Side-chain changes in a minibinder against a HepT-like protein

The target was a HepT-like domain-containing protein from Ignavibacteria, possibly a single domain of it: MHNQRYLQEVALELENLTFLIQELQKIIDAQELNEPDIVLKTATSSFMAQYYTGIENILKRISKYFSIPLPKSDSWHFELFSFFCNPPHSHLPILFTDDIKNEINELRKFRHRFHHGYSFTLEWDELLIGAKTVIDTFKPFSQNVNSFLQKSIKINS

The starting design was a 64-residue minibinder: EEDLLEIFFAALKALAERGSSIKVLKAFVNNFKDVAKENPNLGYSKKEIDEAIKEMEKIIKKYQ

Computed backbone of the complex, before any changes:
Amino acid sequence: MHNQRYLQEVALELENLTFLIQELQKIIDAQELNEPDIVLKTATSSFMAQYYTGIENILKRISKYFSIPLPKSDSWHFELFSFFCNPPHSHLPILFTDDIKNEINELRKFRHRFHHGYSFTLEWDELLIGAKTVIDTFKPFSQNVNSFLQKSIKINS
Amino acid sequence: EEDLLEIFFAALKALAERGSSIKVLKAFVNNFKDVAKENPNLGYSKKEIDEAIKEMEKIIKKYQ
């Protein structure tokens, strides 16, 4: 069955994100009033960036399944994000509903800064906001993905 | 003037010592690879990056 592999790959990406959320939650729970050292800030920043990378992998897999070409411009990360906003590109689902759209877009921008900049200038207060955004957006995002996948199974059965 | 490679190594070791899963450790190294590819101005040669990646993978294997 063609769609069985696709569904398994998306489910695996969601599972990998669950492990990442758990690690980020452990870091947050272990931090009381004290600012962590640069080592722990770097790990936190990396997990925030990895979260958006995992989301983007899901977007790419859905786009590929529907034969929708990936964007090729220098702003392709934002264009791909936009494909799954309201209104969506072509027949793609709305995965970034109004409750999470702006928050996840900020994580996209953070990933760009992390990959092109530096962990040395990151303030813990800002990282905490980002880490909470990661944790708070995962369940709604996962539900949007799973709801779409359930519709895809029903249509193809 | 802190060495970014030293910081990534220390963070990986700390995650491994805390019992982070192999999936998380591999994801951390993959993120470093992406950072290095997307930012060629980090001040490290390709050889230094490749050697660092190999050493990070050895750390993961040690904790399997």
């Amino acid at each position: 069955m063609h769609n069985q592999r696709y569904l398994q790959e998306v489910a695996l990406e969601l599972e990998n994100l669950t492990f990442l959320i758990q690690e980020l939650q452990k870091i947050i729970d272990a931090q009381e009033l004290n600012e962590p050292d640069i080592v722990l800030k770097t790990a936190t920043s990396s997990f925030m960036a990895q979260y958006y990378t995992g989301i983007e992998n899901i977007l790419k897999r859905i786009s590929k399944y529907f034969s929708i070409p990936l964007p090729k411009s220098d702003s392709w990360h934002f264009e791909l994000f936009s494909f799954f906003c309201n209104p969506p590109h072509s027949h793609l689902p709305i995965l970034f509903t109004d409750d999470i759209k702006n928050e996840i877009n900020e994580l996209r921008k953070f990933r760009h800064r992390f990959h092109h900049g530096y962990s040395f200038t990151l303030e813990w207060d800002e990282l905490l906001i980002g880490a909470k955004t990661v944790i708070d957006t995962f369940k709604p995002f996962s539900q949007n993905v799973n709801s779409f996948l359930q519709k895809s199974i029903k249509i193809n059965s | 003037e802190e060495d970014l490679l030293e910081i990534f190594f220390a963070a990986l070791k700390a995650l491994a010592e805390r019992g982070s899963s192999i999936k998380v450790l591999k994801a951390f190294v993959n993120n470093f690879k992406d950072v290095a590819k997307e930012n060629p101005n980090l001040g490290y040669s390709k050889k230094e990056i490749d050697e660092a990646i190999k050493e990070m993978e050895k750390i993961i294997k040690k904790y399997q």

The site lay on the target's helices. Binder helix 1 met target I38, V39, T42, A43 and F47, while helix 2 stretched from target E15, F19 and E23, past S46 and Q50, to R111, F114, H115 and H116. All structures and effects described here were predicted, and none was measured. Each variant was made from the working design, the best so far, and compared with it. Mutations always refer to the binder.

1. F28Y was predicted to make the binder less potent than the working design. Binder F28 had rested against target A43 and S46, and the variant could not be placed reliably. Tyrosine adds a hydroxyl, which may have found neither room nor a hydrogen-bond partner there.

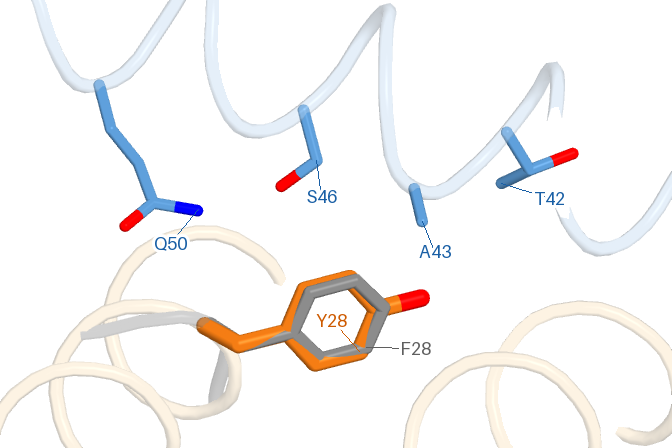
F28Y near target T42, A43, S46 and Q50, with the old side chain gray, the new one orange and target residues blue. Only one of the repeated predictions is pictured each time, with dashes for its possible hydrogen bonds; the text follows the consensus of the predictions, so the two can differ.

2. Following D34E and N39Y, the binder was expected to bind more weakly. Binder D34 had leaned on target H115, and N39 had only grazed H115, H116 and G117. Both replacements were larger and may have crowded this region, but the modelled complex was uncertain and their effects could not be separated.

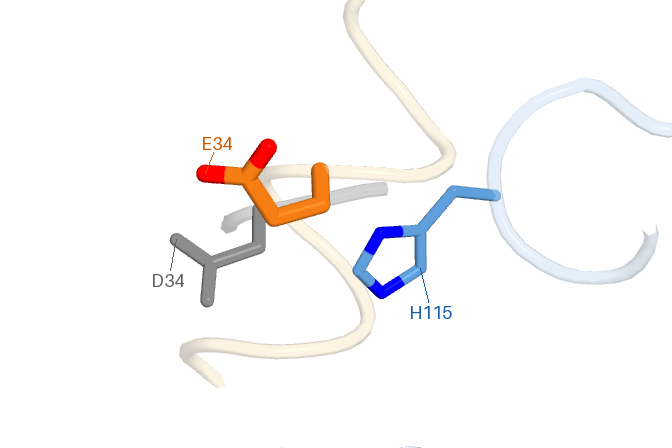
D34E beside target H115.

3. With F8D and F28E, the target was predicted to be bound far worse. Binder F8 had contacted target T42, and F28 had covered A43 and S46. No dependable arrangement emerged. Exchanging aromatic rings for carboxylates probably removed nonpolar surface while introducing charges that are costly to bury.

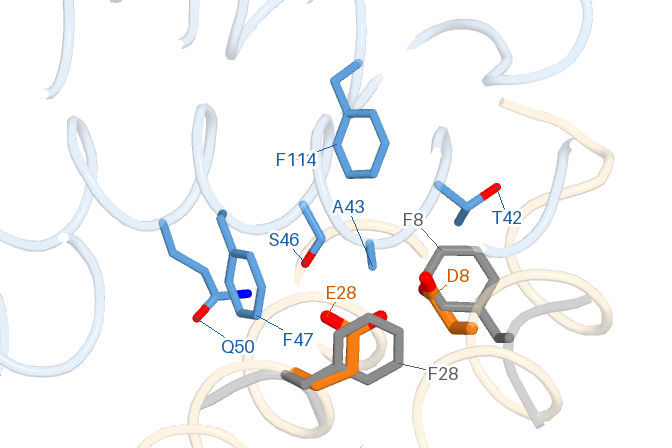
F8D and F28E, laid onto the earlier design's pose, near target T42, A43, S46 and F114.

4. Computationally, the binder carrying I7M bound unfavorably compared with the working design. Binder I7 had fitted against target I38 and T42, whereas the position of the variant was unclear. Methionine is also hydrophobic, but its longer, more flexible chain may have fitted less snugly.

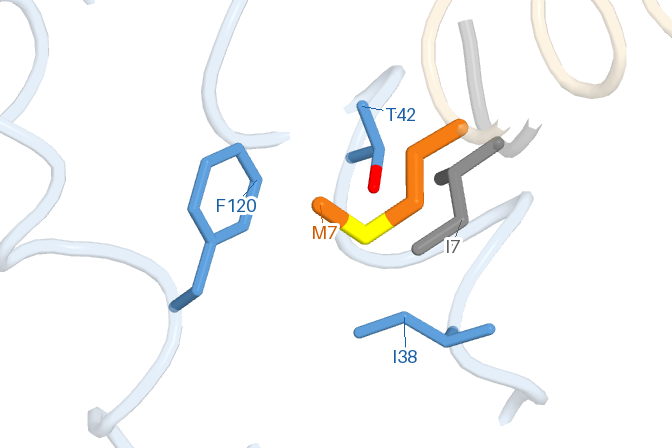
I7M near target I38, T42 and F120.

5. S20E with F28L was predicted to make the binder far less potent, and left its placement in doubt. Binder S20, in a loop, had hydrogen-bonded to target E23, which a glutamate might repel. Leucine also offered target A43 and S46 less surface than F28 had. Either mutation could have contributed.

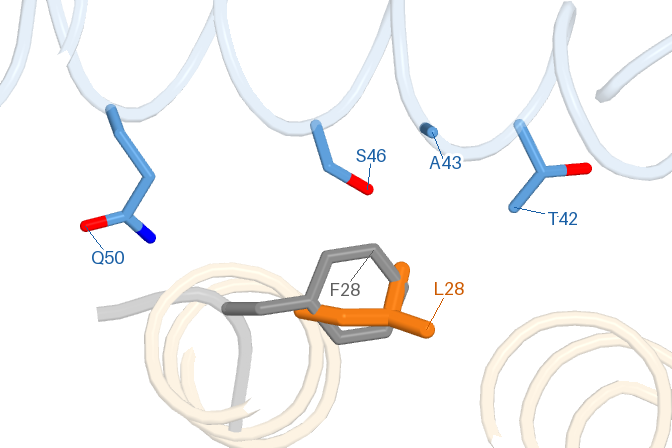
F28L near target T42, A43, S46 and Q50.

6. Following L15Q, modelled binding was weaker. Binder L15 had lain against target A43 and F47, both nonpolar. The variant had no well-defined binding mode, plausibly because this patch offered little to satisfy a polar amide.

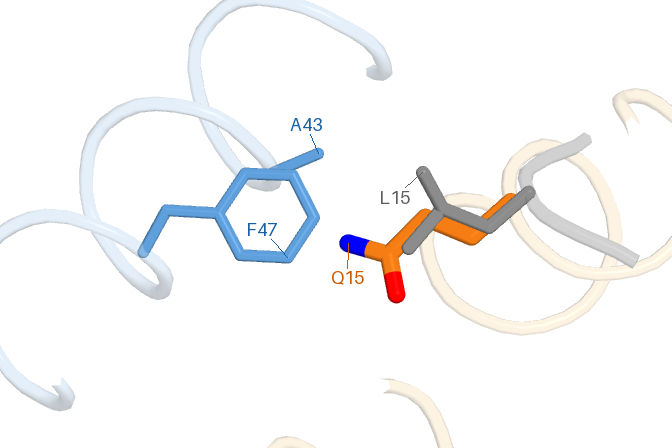
L15Q beside target A43 and F47.

7. With I7M and N31W, the target was expected to be bound far worse, and no reliable complex was obtained. Binder N31 had hydrogen-bonded to target S46 and H115 and touched Q50, an arrangement that bulky tryptophan was unlikely to reproduce. Since I7M alone had cost less, N31W probably deepened the loss.

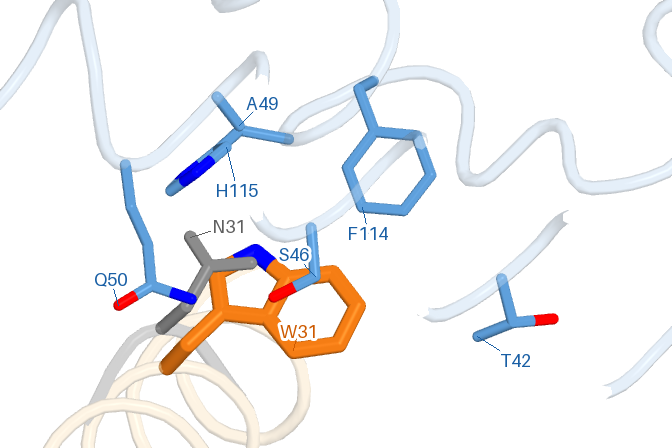
N31W among target S46, A49, Q50, F114 and H115.

8. In the calculations, F28L alone compared unfavorably with the working design, and its placement was uncertain. Together with the tyrosine result, this suggested that target A43 and S46 suited a plain aromatic ring. The loss was smaller than in variant 5, implying that S20E had added to the damage there.

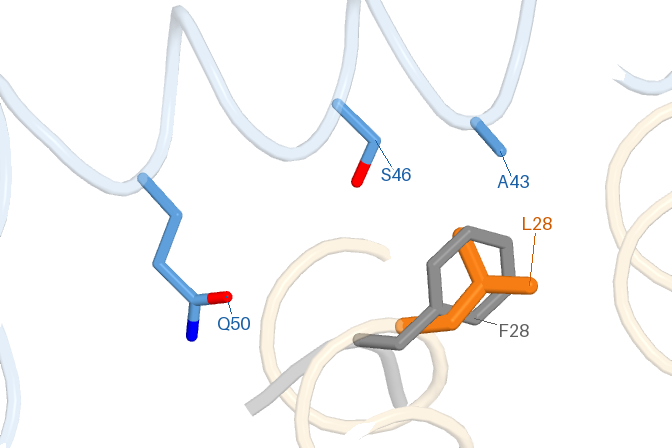
F28L near target A43, S46 and Q50.

9. A10F was predicted to lower the binder's potency. Binder A10 had sat against target V39, and the variant could not be positioned with confidence. Where a methyl group already reached the target, a phenyl ring may have held the helices apart.

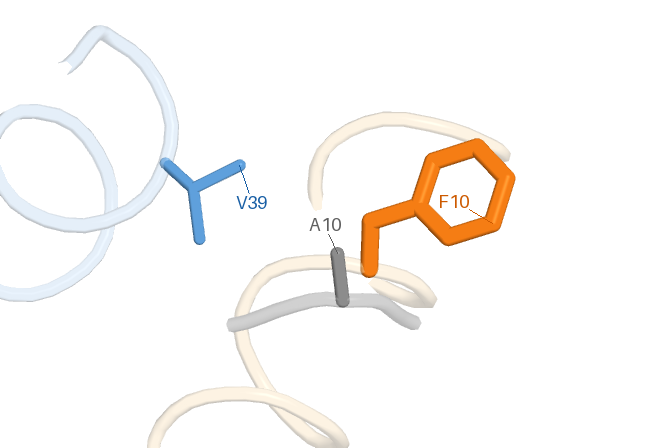
A10F beside target V39.

10. Following E38P, the binder was expected to bind more weakly, in an uncertain orientation. Binder E38 had formed a salt bridge with target R111, a hydrogen bond to H115 and a backbone hydrogen bond with H116. Proline lacks both the charge and a backbone NH, and may also have distorted the end of helix 2.

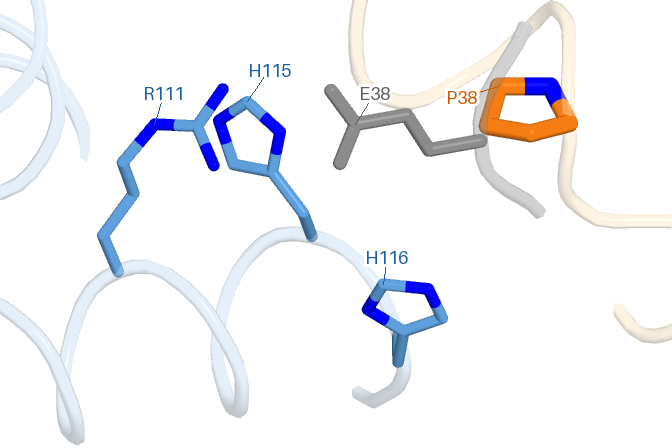
E38P, laid onto the earlier design's pose, near target R111, H115 and H116.

11. With I7L, the target was predicted to be bound better, and this variant became the working design. Binder L7 kept the contact with target I38 but not with T42, and binder F28 lost touch with target A43. These contacts did not explain the gain. Leucine favors helices more than isoleucine does, but so does methionine, so side-chain shape probably mattered.

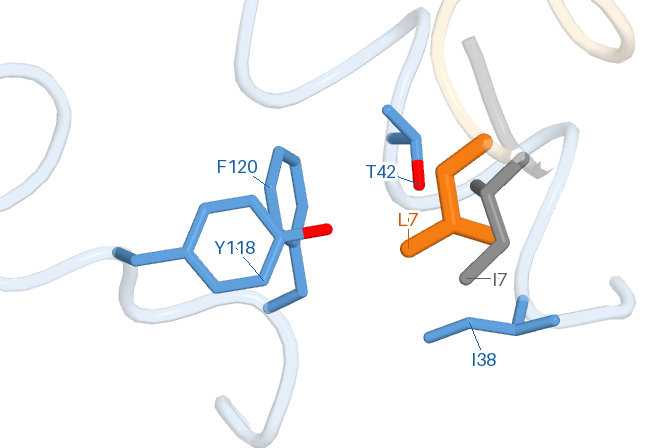
I7L near target I38, T42, Y118 and F120.

12. Computationally, the binder carrying K23R and V24I bound more favorably, and both mutations were carried forward. Binder R23 retained lysine's salt bridge with target E15 and contact with F19, and added a hydrogen bond to N16. Binder I24 met target F19, E23 and F47, as valine had. The broader guanidinium group and the extra carbon could each have helped, but neither was tested alone.

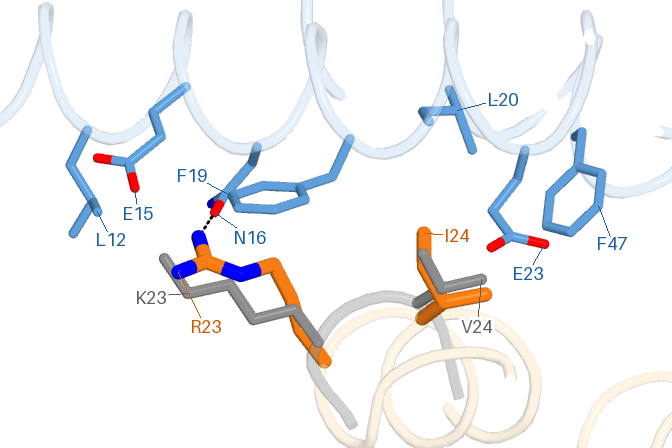
K23R and V24I near target E15, N16, F19, E23 and F47.

13. V35I was predicted to make the binder more potent and joined the working design. Like valine, binder I35 lay against target F114 and H115, perhaps filling the space beside their rings more fully. Elsewhere, binder F8 regained contact with target T42, while binder N39 lost contact with target H116.

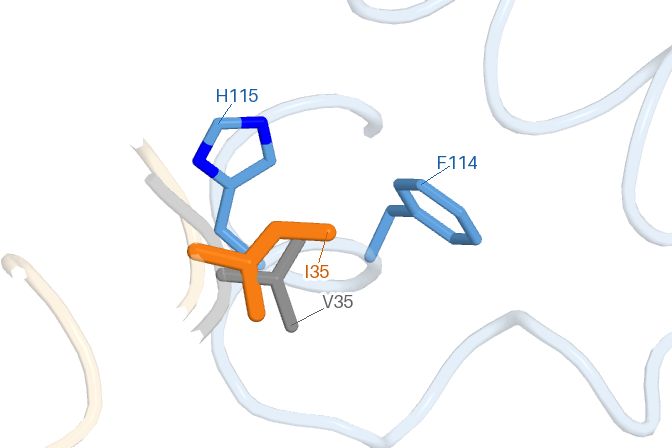
V35I beside target F114 and H115.

14. Following L15M, modelled binding was far weaker, and the binder's position became unreliable. Methionine preserved the hydrophobic character that L15 had presented to target A43 and F47. Because glutamine, also unbranched, had lost ground too, the patch seemed to require leucine's compact, branched shape.

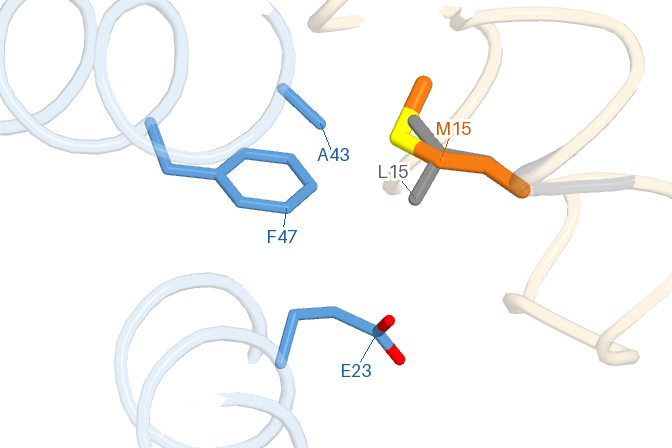
L15M near target E23, A43 and F47.

15. With R23F, the target was expected to be bound far worse. Binder F23 still touched target N16 and F19, but the salt bridge with E15 and the hydrogen bond to N16 were gone. A new contact between binder I24 and target L20 apparently could not compensate for those polar interactions.

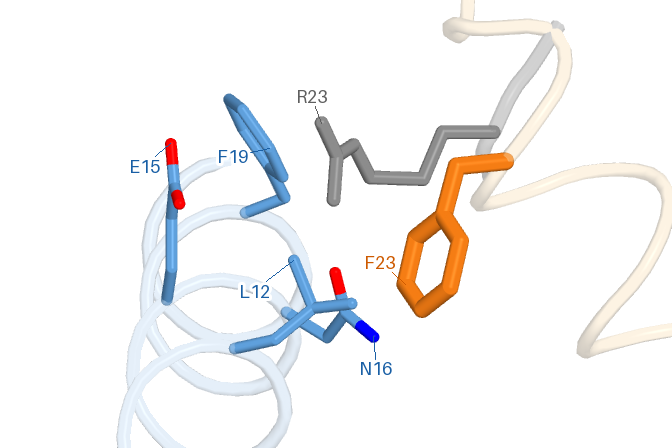
R23F near target L12, E15, N16 and F19.

16. In the calculations, the binder carrying A27G bound favorably compared with the working design, and the mutation was kept. Binder position 27 only brushed target Q50, both before and after. The contacts therefore gave no explanation, and glycine usually destabilizes a helix, although removing the methyl group might have let neighboring residues settle more closely.

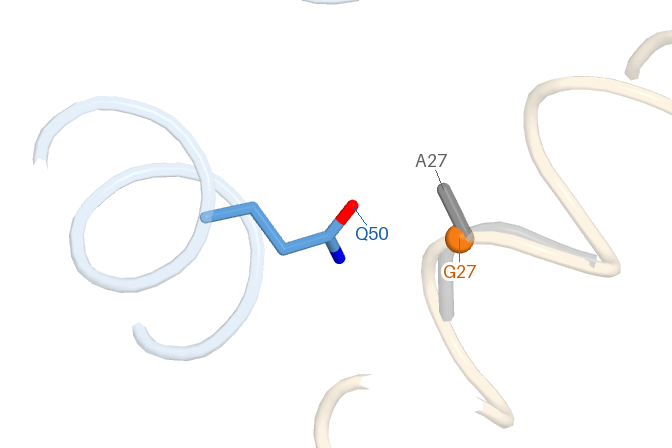
A27G beside target Q50.

17. S20N with I24L was predicted to make the binder far less potent. Binder N20 preserved the hydrogen bond to target E23, while L24 kept E23 and F47 but traded F19 for L20. Binder L7 gained contact with target V39 and D34 with H115, whereas F8 lost F114. The lost aromatic contacts may have mattered, but neither mutation could be singled out.

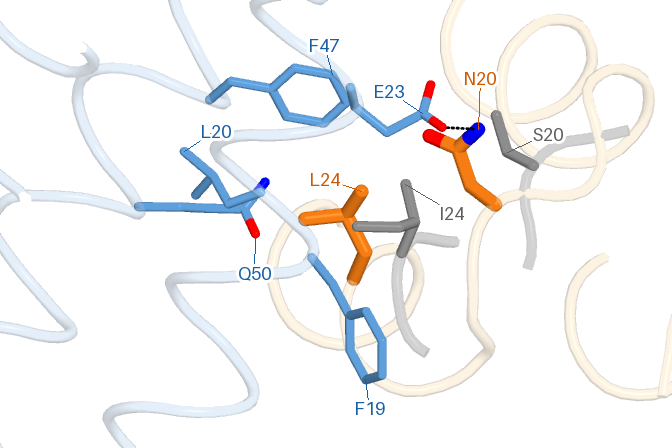
S20N and I24L near target F19, L20, E23 and F47.

The best design overall was variant 16, which carried I7L, K23R, V24I, A27G and V35I: EEDLLELFFAALKALAERGSSIRILKGFVNNFKDIAKENPNLGYSKKEIDEAIKEMEKIIKKYQ

It was predicted to bind far better than the starting design, with a confidently modelled interface in which binder L7 again touched target T42 and binder F28 again touched target A43.

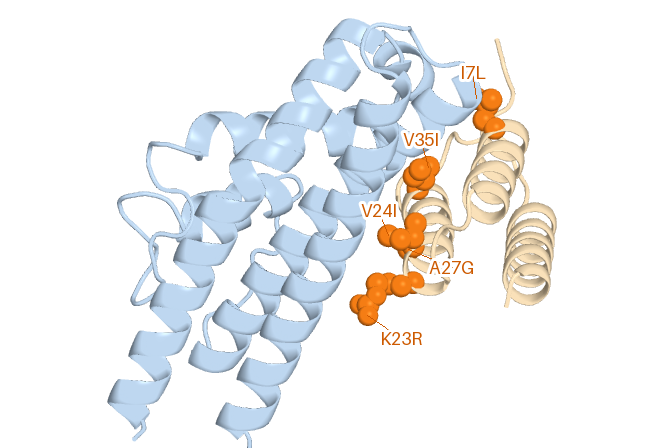
The final complex, with the target pale blue, the binder pale orange and the side chains that differ from the start shown as orange spheres.

For this target, the predictions favored closely fitted nonpolar side chains: leucine at binder position 7 against target I38 and T42, a small residue at 10 against V39, leucine at 15 against A43 and F47, phenylalanine at 28 against A43 and S46, and isoleucine at 35 against F114 and H115. Glycine was preferred to alanine at 27. Binder F8, against target T42 and F114, and I24, against F19, E23 and F47, also belonged to this surface, although they were changed only alongside other residues.

The favored polar contacts were a positive side chain at binder position 23 for target E15, with arginine also reaching N16, serine at 20 for E23, asparagine at 31 for S46 and H115, and glutamate at 38 for R111 and H115. The predictions argued against methionine at 7 or 15, glutamine at 15, added bulk at 10 or 31, tyrosine or leucine at 28, and carboxylates on the nonpolar surface or facing target E23. They likewise disfavored giving up a salt bridge for phenylalanine at 23 or proline at 38.